An exposed leucine on a loop marks the binding site on the target, thiol reductase thioredoxin. The binder is a helical minibinder of 67 residues. Every structure and outcome here is a computed prediction, plausible but never measured.

Target sequence: MVDLNWENFKAEVLKSRGLFLVDFWSPVCSPCQKMSLILDNVSQEVKEVKFGKVNILEEPEIARNYKIPATPTIIIFKDGEVIERAAGLRSEQVIINKLNSLMGL

Starting binder: PDLAPFERQALTQLIENLEGKKTLEEAKKFVEKIKKVFEFFKKALKDVSPKDEDLKKRFNDLLKKVN

A model of the two together, with the target as the first chain:
Amino acid sequence: MVDLNWENFKAEVLKSRGLFLVDFWSPVCSPCQKMSLILDNVSQEVKEVKFGKVNILEEPEIARNYKIPATPTIIIFKDGEVIERAAGLRSEQVIINKLNSLMGL
Amino acid sequence: PDLAPFERQALTQLIENLEGKKTLEEAKKFVEKIKKVFEFFKKALKDVSPKDEDLKKRFNDLLKKVN
């Protein structure tokens, strides 16, 4: 997964074509480690989607701009626009099903 | 100024992690491990609104114990 910050977010996410899943996490968030492992597994299975992560405490302005309520939170972009968001831990299968649905599979 | 919801959650988790440490040495190791997070909240809490005054007091009390 790509480490996203204020320097690369526009080029990596907003100017990207297709689906991009962004994982918003924090170093003090216990379930965030599990979400990261789940998303690493998903990224190996669903290679048509780009994956990145934002540390909300190192990048508070990105987190504020997207109105992140808590960690973990995922946001799915399509062609640089938000099309899906989910707060809280999600299973691998739930995420795969959602990505396949958004790809029309 | 108010803390953002994600900041309030993170600060609460930070405080609870520190309060759960059994020894001063464990607490100092935790603070060093997440030093950037601690410095972030030191700055963020200087002018915090009354809504978050309780969290500010708890944070500052913990700072006194680990210093």
């Amino acid at each position: 997964m790509v480490d996203l910050n204020w320097e690369n977010f526009k080029a990596e996410v907003l100017k990207s074509r297709g689906l991009f899943l962004v994982d918003f996490w924090s170093p003090v968030c216990s379930p965030c480690q599990k979400m990261s492992l789940i998303l690493d597994n998903v990224s190996q299975e669903v290679k048509e989607v780009k994956f990145g992560k934002v540390n909300i405490l190192e990048e508070p302005e990105i987190a504020r701009n997207y109105k992140i309520p808590a960690t973990p939170t995922i946001i799915i972009f399509k062609d640089g626009e938000v099309i899906e968001r989910a707060a809280g831990l999600r299973s691998e299968q739930v995420i795969i099903n959602k990505l396949n649905s958004l790809m029309g599979l | 100024p108010d803390l953002a919801p994600f900041e309030r959650q993170a600060l609460t988790q930070l405080i609870e992690n520190l309060e759960g440490k059994k020894t001063l040495e464990e607490a100092k190791k935790f603070v060093e491990k997440i030093k950037k997070v601690f410095e972030f909240f030191k700055k963020a809490l200087k002018d915090v609104s009354p809504k978050d005054e309780d969290l500010k007091k708890r944070f500052n009390d913990l700072l006194k114990k680990v210093n």

Each round applies its swaps to the running best binder, initially this starting design.

Q: In the binder's second helix, Ile34 has no steady target contact and Phe40 grazes the target's Leu57. Is the I34H/F40K variant predicted to bind more strongly?

A: Yes, it appears to, and it becomes the running best. His34 and binder Val37 meet target Val28, while binder Gln13 loses its packing there. Lys40 lies against Leu57 and hydrogen-bonds to its backbone. Lysine's long stem and polar tip plausibly suit an exposed loop, but neither swap is tested alone.

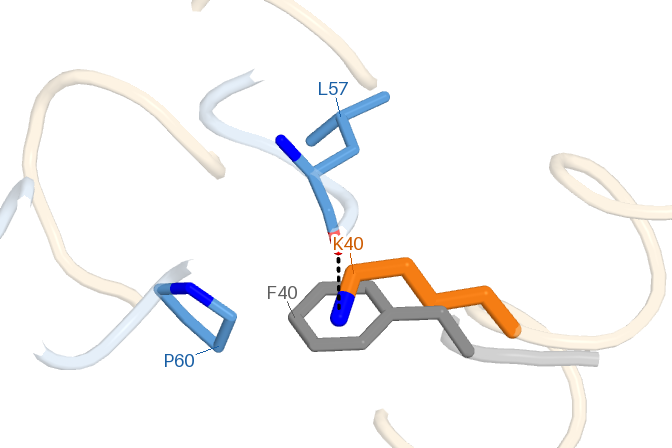
F40K beside target Leu57 and Pro60, with the old side chain gray, the new one orange and target residues blue. Only one of the repeated predictions is pictured each time, with dashes for its possible hydrogen bonds; the text follows the consensus of the predictions, so the two can differ.

Q: Gln13, in the binder's first helix, now only brushes target Val28 and Cys29. What's the predicted effect of Q13F on binding?

A: Negative. Phe13 packs against Val28, but that contact apparently cannot make up for losing a flexible, polar side chain.

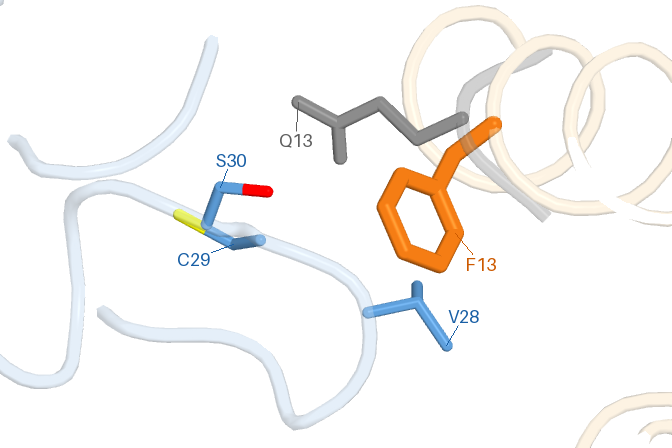
Q13F near target Val28, Cys29 and Ser30.

Q: The binder's Ala10, in the first helix, rests on target Leu57. Any predicted binding benefit from A10V?

A: None. It's a liability, and the binder has no reliable placement. Branched valine may need more room than this spot offers.

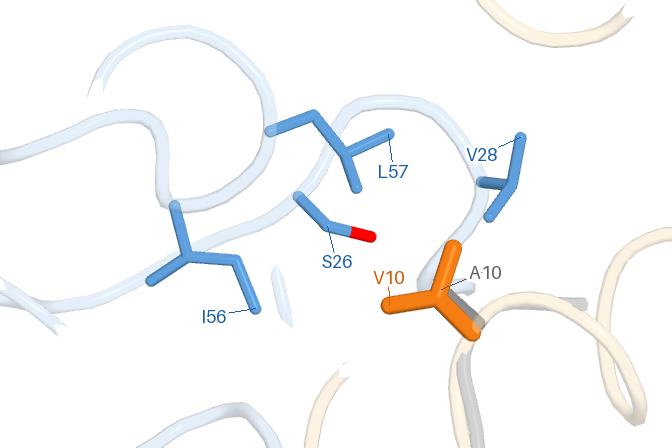
A10V among target Ser26, Val28, Ile56 and Leu57.

Q: In the binder's first helix, Phe6 nestles among target Ile56, Pro60, Ala63 and Arg64, and Leu14 meets target Val28. Is F6L/L14V likely to gain or lose affinity?

A: Likely to lose it. Val14 keeps the Val28 contact, but Leu6 now touches target Ile56, Ile68 and Ala70, and binder Pro5 leaves target Pro69. Leucine may fill the pocket less well than a ring, though either swap could contribute.

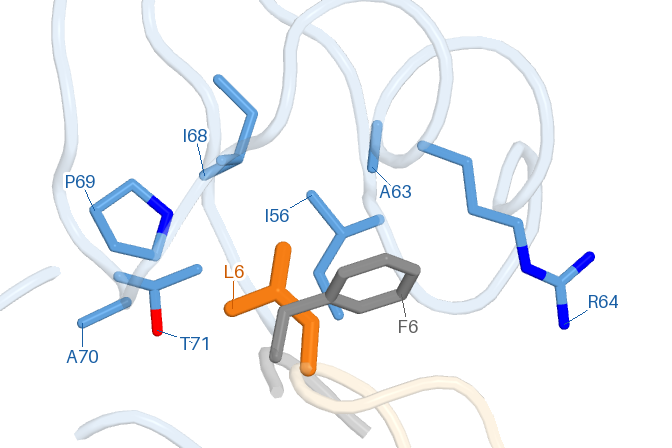
F6L with target Ile56, Ala63, Arg64, Ile68 and Ala70.

Q: The binder's Glu7, in the first helix, forms a salt bridge with target Arg64. How does E7A rate for predicted binding?

A: Harmful, most likely. Ala7 makes no steady contact, and binder Val37 loses target Val28. The missing charge pair is the probable cost.

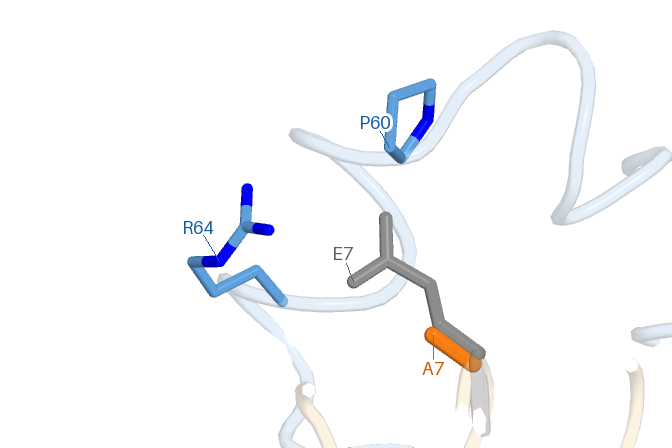
E7A near target Pro60 and Arg64.

Q: Binder Gln13 skims target Val28 and Cys29, and Phe41, in the second helix, skims target Leu57. Is Q13N/F41I predicted to bind more strongly?

A: No, it appears to bind more weakly, and its docking is uncertain. Smaller side chains may remove useful support, but the two effects cannot be separated.

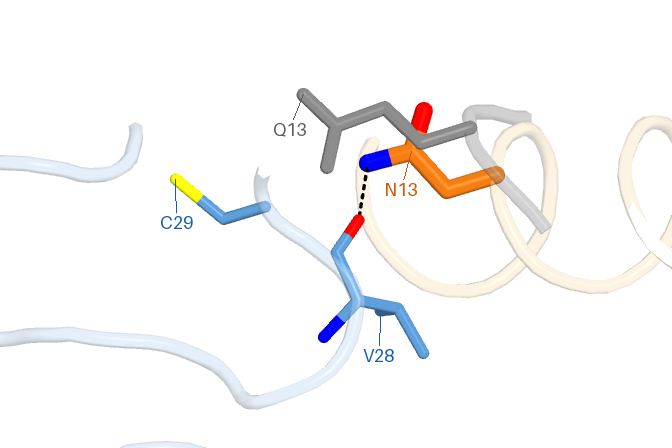
Q13N beside target Val28 and Cys29.

Q: Binder Pro5 rests on target Pro69, Phe6 fills its pocket, Glu7 pairs with target Arg64, and Leu14 touches target Val28. What's the predicted effect of P5L/F6R/E7Q/L14R on binding?

A: Strongly negative. No dependable complex emerges. Putting arginines against nonpolar surfaces while removing the salt bridge probably disrupts several anchors together.

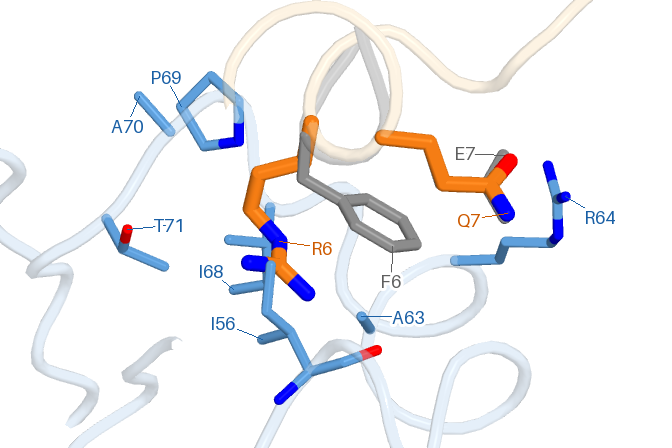
F6R/E7Q overlaid on the earlier design's pose, near target Ile56, Arg64 and Ile68.

Q: Binder Ala4, in the loop before the first helix, grazes target Arg64, and Pro5 leans on target Pro69. Any predicted binding benefit from A4D/P5E?

A: None. It's a severe liability, leaving the binder without a clear position. A nearby arginine does not guarantee that acids help, and losing the contact between proline rings may be part of the cost.

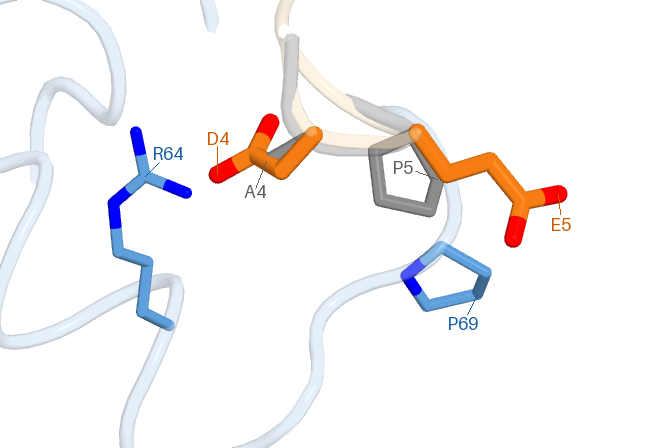
A4D/P5E overlaid on the earlier design's pose, beside target Arg64 and Pro69.

Q: Val37, in the binder's second helix, spans target Val28 and Leu57. Is V37F likely to gain or lose affinity?

A: Likely to lose it. Phe37 contacts target Pro27 and Leu57, and binder Gln13 and Lys36 reach target Val28 and Glu58, respectively. However, binder His34 loses its packing with Val28, as does Lys40 with Leu57. The bulky ring seems to displace its neighbours.

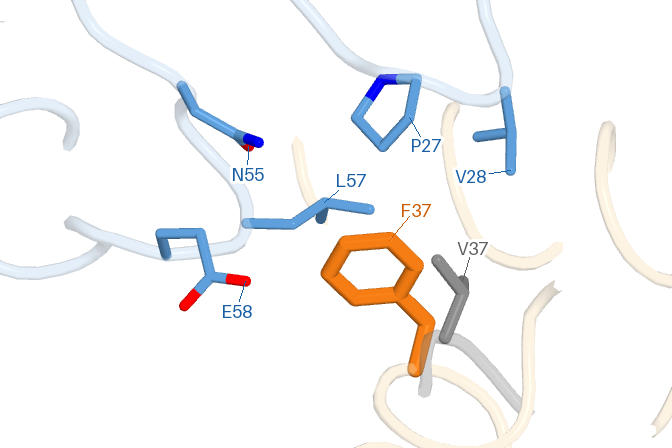
V37F among target Pro27, Val28, Leu57 and Glu58.

Q: Binder Glu7 pairs with target Arg64 and Val37 sits against target Val28 and Leu57, whose loops Gln13 and Phe41 touch lightly. How does E7L/Q13E/V37I/F41T rate for predicted binding?

A: Very harmful, most likely. The binder cannot be placed reliably. Losing the salt bridge probably contributes, as with E7A, though three other swaps accompany it.

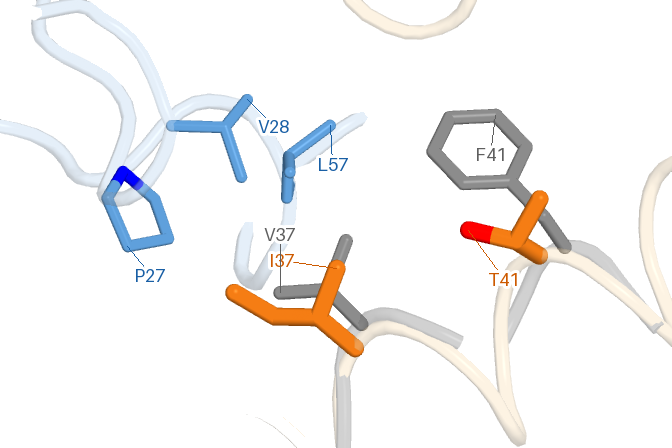
V37I/F41T overlaid on the earlier design's pose, near target Pro27, Val28 and Leu57.

Q: Phe30, in the binder's second helix, has no lasting target contact. Is F30Y predicted to bind more strongly?

A: Yes, it appears to, and the swap joins the running best. Tyr30 only grazes target Val28, but binder Asn17 gains a hydrogen bond to that residue's backbone. The added hydroxyl may help indirectly, by settling neighbouring side chains.

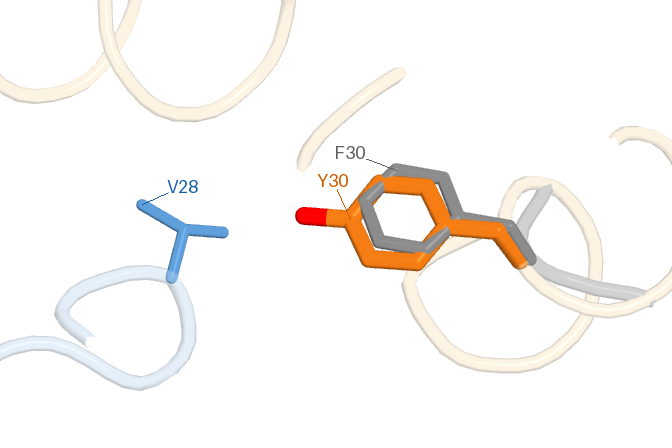
F30Y near target Val28.

Q: Binder Phe6 occupies its pocket, which includes target Ile68, Ala10 and Lys40 contact target Leu57, and Tyr30 brushes target Val28. What's the predicted effect of F6W/A10P/Y30F/K40Y on binding?

A: Strongly negative, with no trustworthy docking. Proline may distort the first helix and tryptophan may overfill the pocket, but no single cause is isolated.

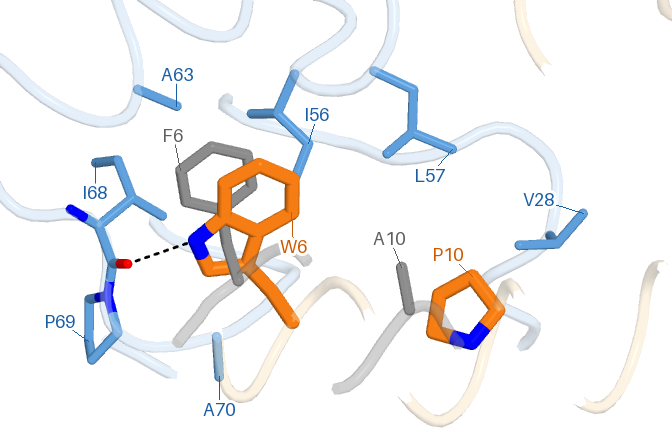
F6W/A10P with target Val28, Ile56, Leu57 and Ile68.

Q: The binder's Phe6 touches target Ile56, Pro60, Ala63, Arg64 and Ile68. Any predicted binding benefit from F6L alone?

A: None. It's a liability. Leu6 keeps Ile56 and Ile68 and adds target Ala70, but gives up the other three. The binder's Glu7 salt bridge and His34 contact with target Val28 also vanish. The aromatic ring probably both fills the pocket and sets the binder's angle.

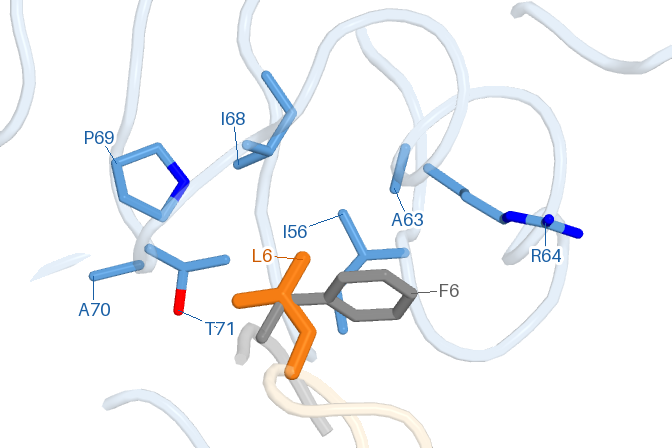
F6L among target Ile56, Ala63, Arg64, Ile68 and Ala70.

Q: Binder Gln9, in the first helix, contacts target Ala70 and hydrogen-bonds to the backbone of target Thr71. Binder Leu14 touches target Val28, while Ala44 in the second helix and Asp47 in a loop lack steady contacts. Is Q9H/L14A/A44L/D47N likely to gain or lose affinity?

A: Likely to gain it, and all four swaps carry forward. His9 lies against Ala70 and Thr71, and Ala14 still meets Val28. Binder Phe41 gains target Leu57, while His34 leaves Val28. The smaller Ala14 may allow closer seating, but the credit belongs to the set.

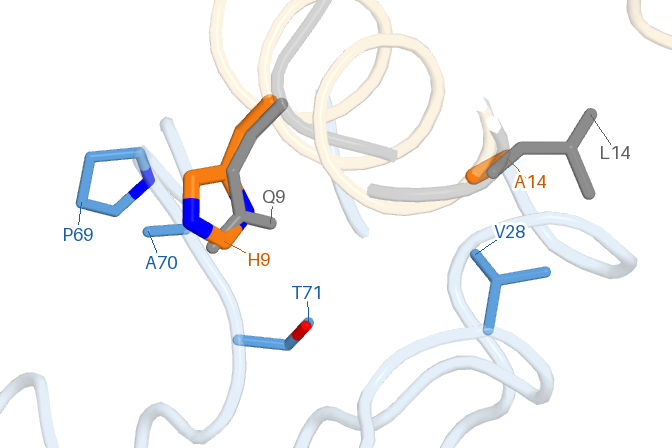
Q9H/L14A with target Val28, Pro69, Ala70 and Thr71.

Q: The binder's Ala10 still sits against target Leu57. How does A10Q rate for predicted binding?

A: Very harmful, most likely. Gln10 hydrogen-bonds to target Ser26 and Thr71 and presses against Ser26, Ile56 and Leu57. Yet binder Pro5, Phe6 and Gln13 lose target Pro69, Ile68 and Cys29, respectively. Together with A10V, this suggests that extra bulk here wedges the surfaces apart.

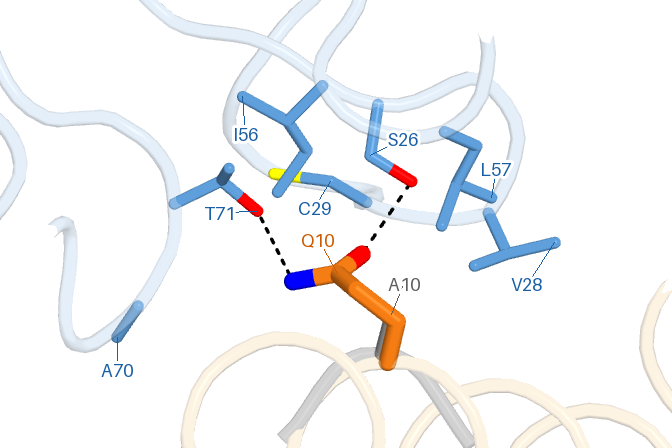
A10Q among target Ser26, Ile56, Leu57 and Thr71.

Q: Leu11, in the binder's first helix, makes no steady target contact. Is L11I predicted to bind more strongly?

A: Yes, it appears to, giving a new running best. Ile11 also lacks a steady contact, but binder Gln13 now hydrogen-bonds to target Thr71, Lys40 bonds to the backbone of target Leu57, and Phe41 reaches target Val28. Altered packing within the binder may be responsible, though the contacts do not show how.

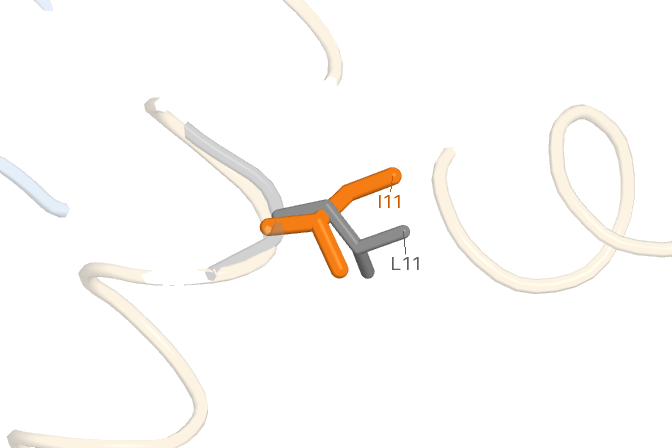
L11I, with no target residue close enough to draw.

Q: Binder His9 contacts target Ala70 and Thr71, Ala14 meets target Val28, Tyr30 grazes it, and His34 rests on target Pro27. What's the predicted effect of H9Q/A14L/Y30F/H34I on binding?

A: Strongly negative. Gln9 keeps only Ala70, Leu14 keeps Val28, and Phe30 and Ile34 make no steady contact. Binder Gln13 trades its Thr71 hydrogen bond for packing against Val28. These swaps restore starting residues, so the earlier replacements seem to matter as a group.

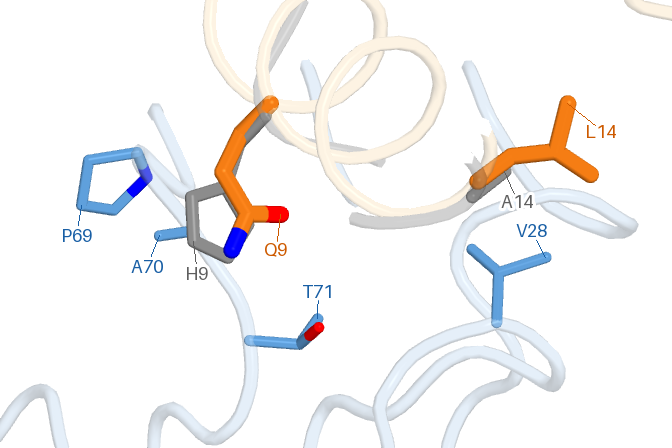
H9Q/A14L with target Val28, Pro69, Ala70 and Thr71.

Q: Binder Phe6 fills its pocket, Glu7 pairs with target Arg64, His9 lies on target Ala70 and Thr71, and Tyr30 skims target Val28. Any predicted binding benefit from F6W/E7V/H9Y/Y30L?

A: None. It's a severe liability, and no convincing complex forms. Larger rings may crowd the interface just as the salt bridge is lost, though each swap's share is unknown.

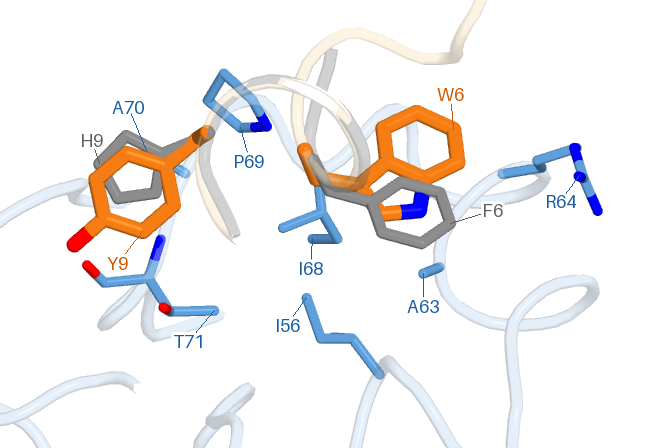
F6W/H9Y overlaid on the earlier design's pose, near target Ile56, Arg64, Ala70 and Thr71.

The best design overall carries Q9H/L11I/L14A/F30Y/I34H/F40K/A44L/D47N. It is predicted to be far better than the start, with a confidently modelled interface.

Final binder: PDLAPFERHAITQAIENLEGKKTLEEAKKYVEKHKKVFEKFKKLLKNVSPKDEDLKKRFNDLLKKVN

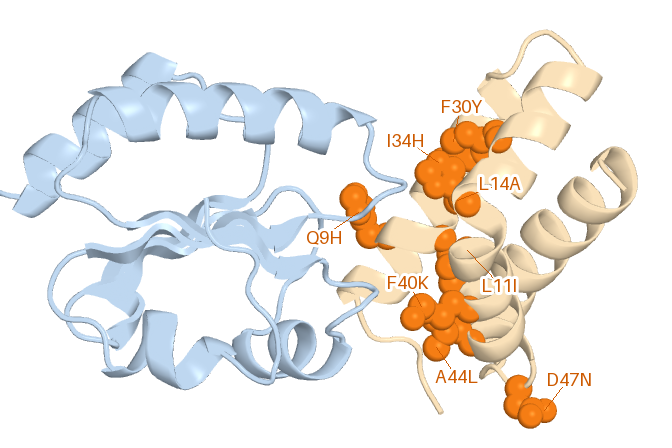
The final complex, with the target pale blue, the binder pale orange and side chains that differ from the start as orange spheres.

In the binder's first helix, the predictions favor phenylalanine at 6 for the pocket beside target Ile56, an acid at 7 for target Arg64, and a small alanine at 10. Pro5 covers target Pro69, His9 and a polar Gln13 engage target Thr71, and Ala14 and Asn17 meet target Val28. Ile11 and Tyr30 appear to help indirectly.

In the second helix, they favor a compact Val37, which joins His34 and Phe41 in covering the target's Pro27, Val28 and Leu57. Lys40 adds a hydrogen bond to the Leu57 backbone and a salt bridge to target Glu58. Support for His9, Ala14, His34 and Lys40 comes only from combined swaps.

The predictions disfavor added bulk at binder positions 10, 13 and 37, leucine at 6, loss of the charge at 7, and paired acids at 4 and 5. They favor new contacts that leave the main anchors seated.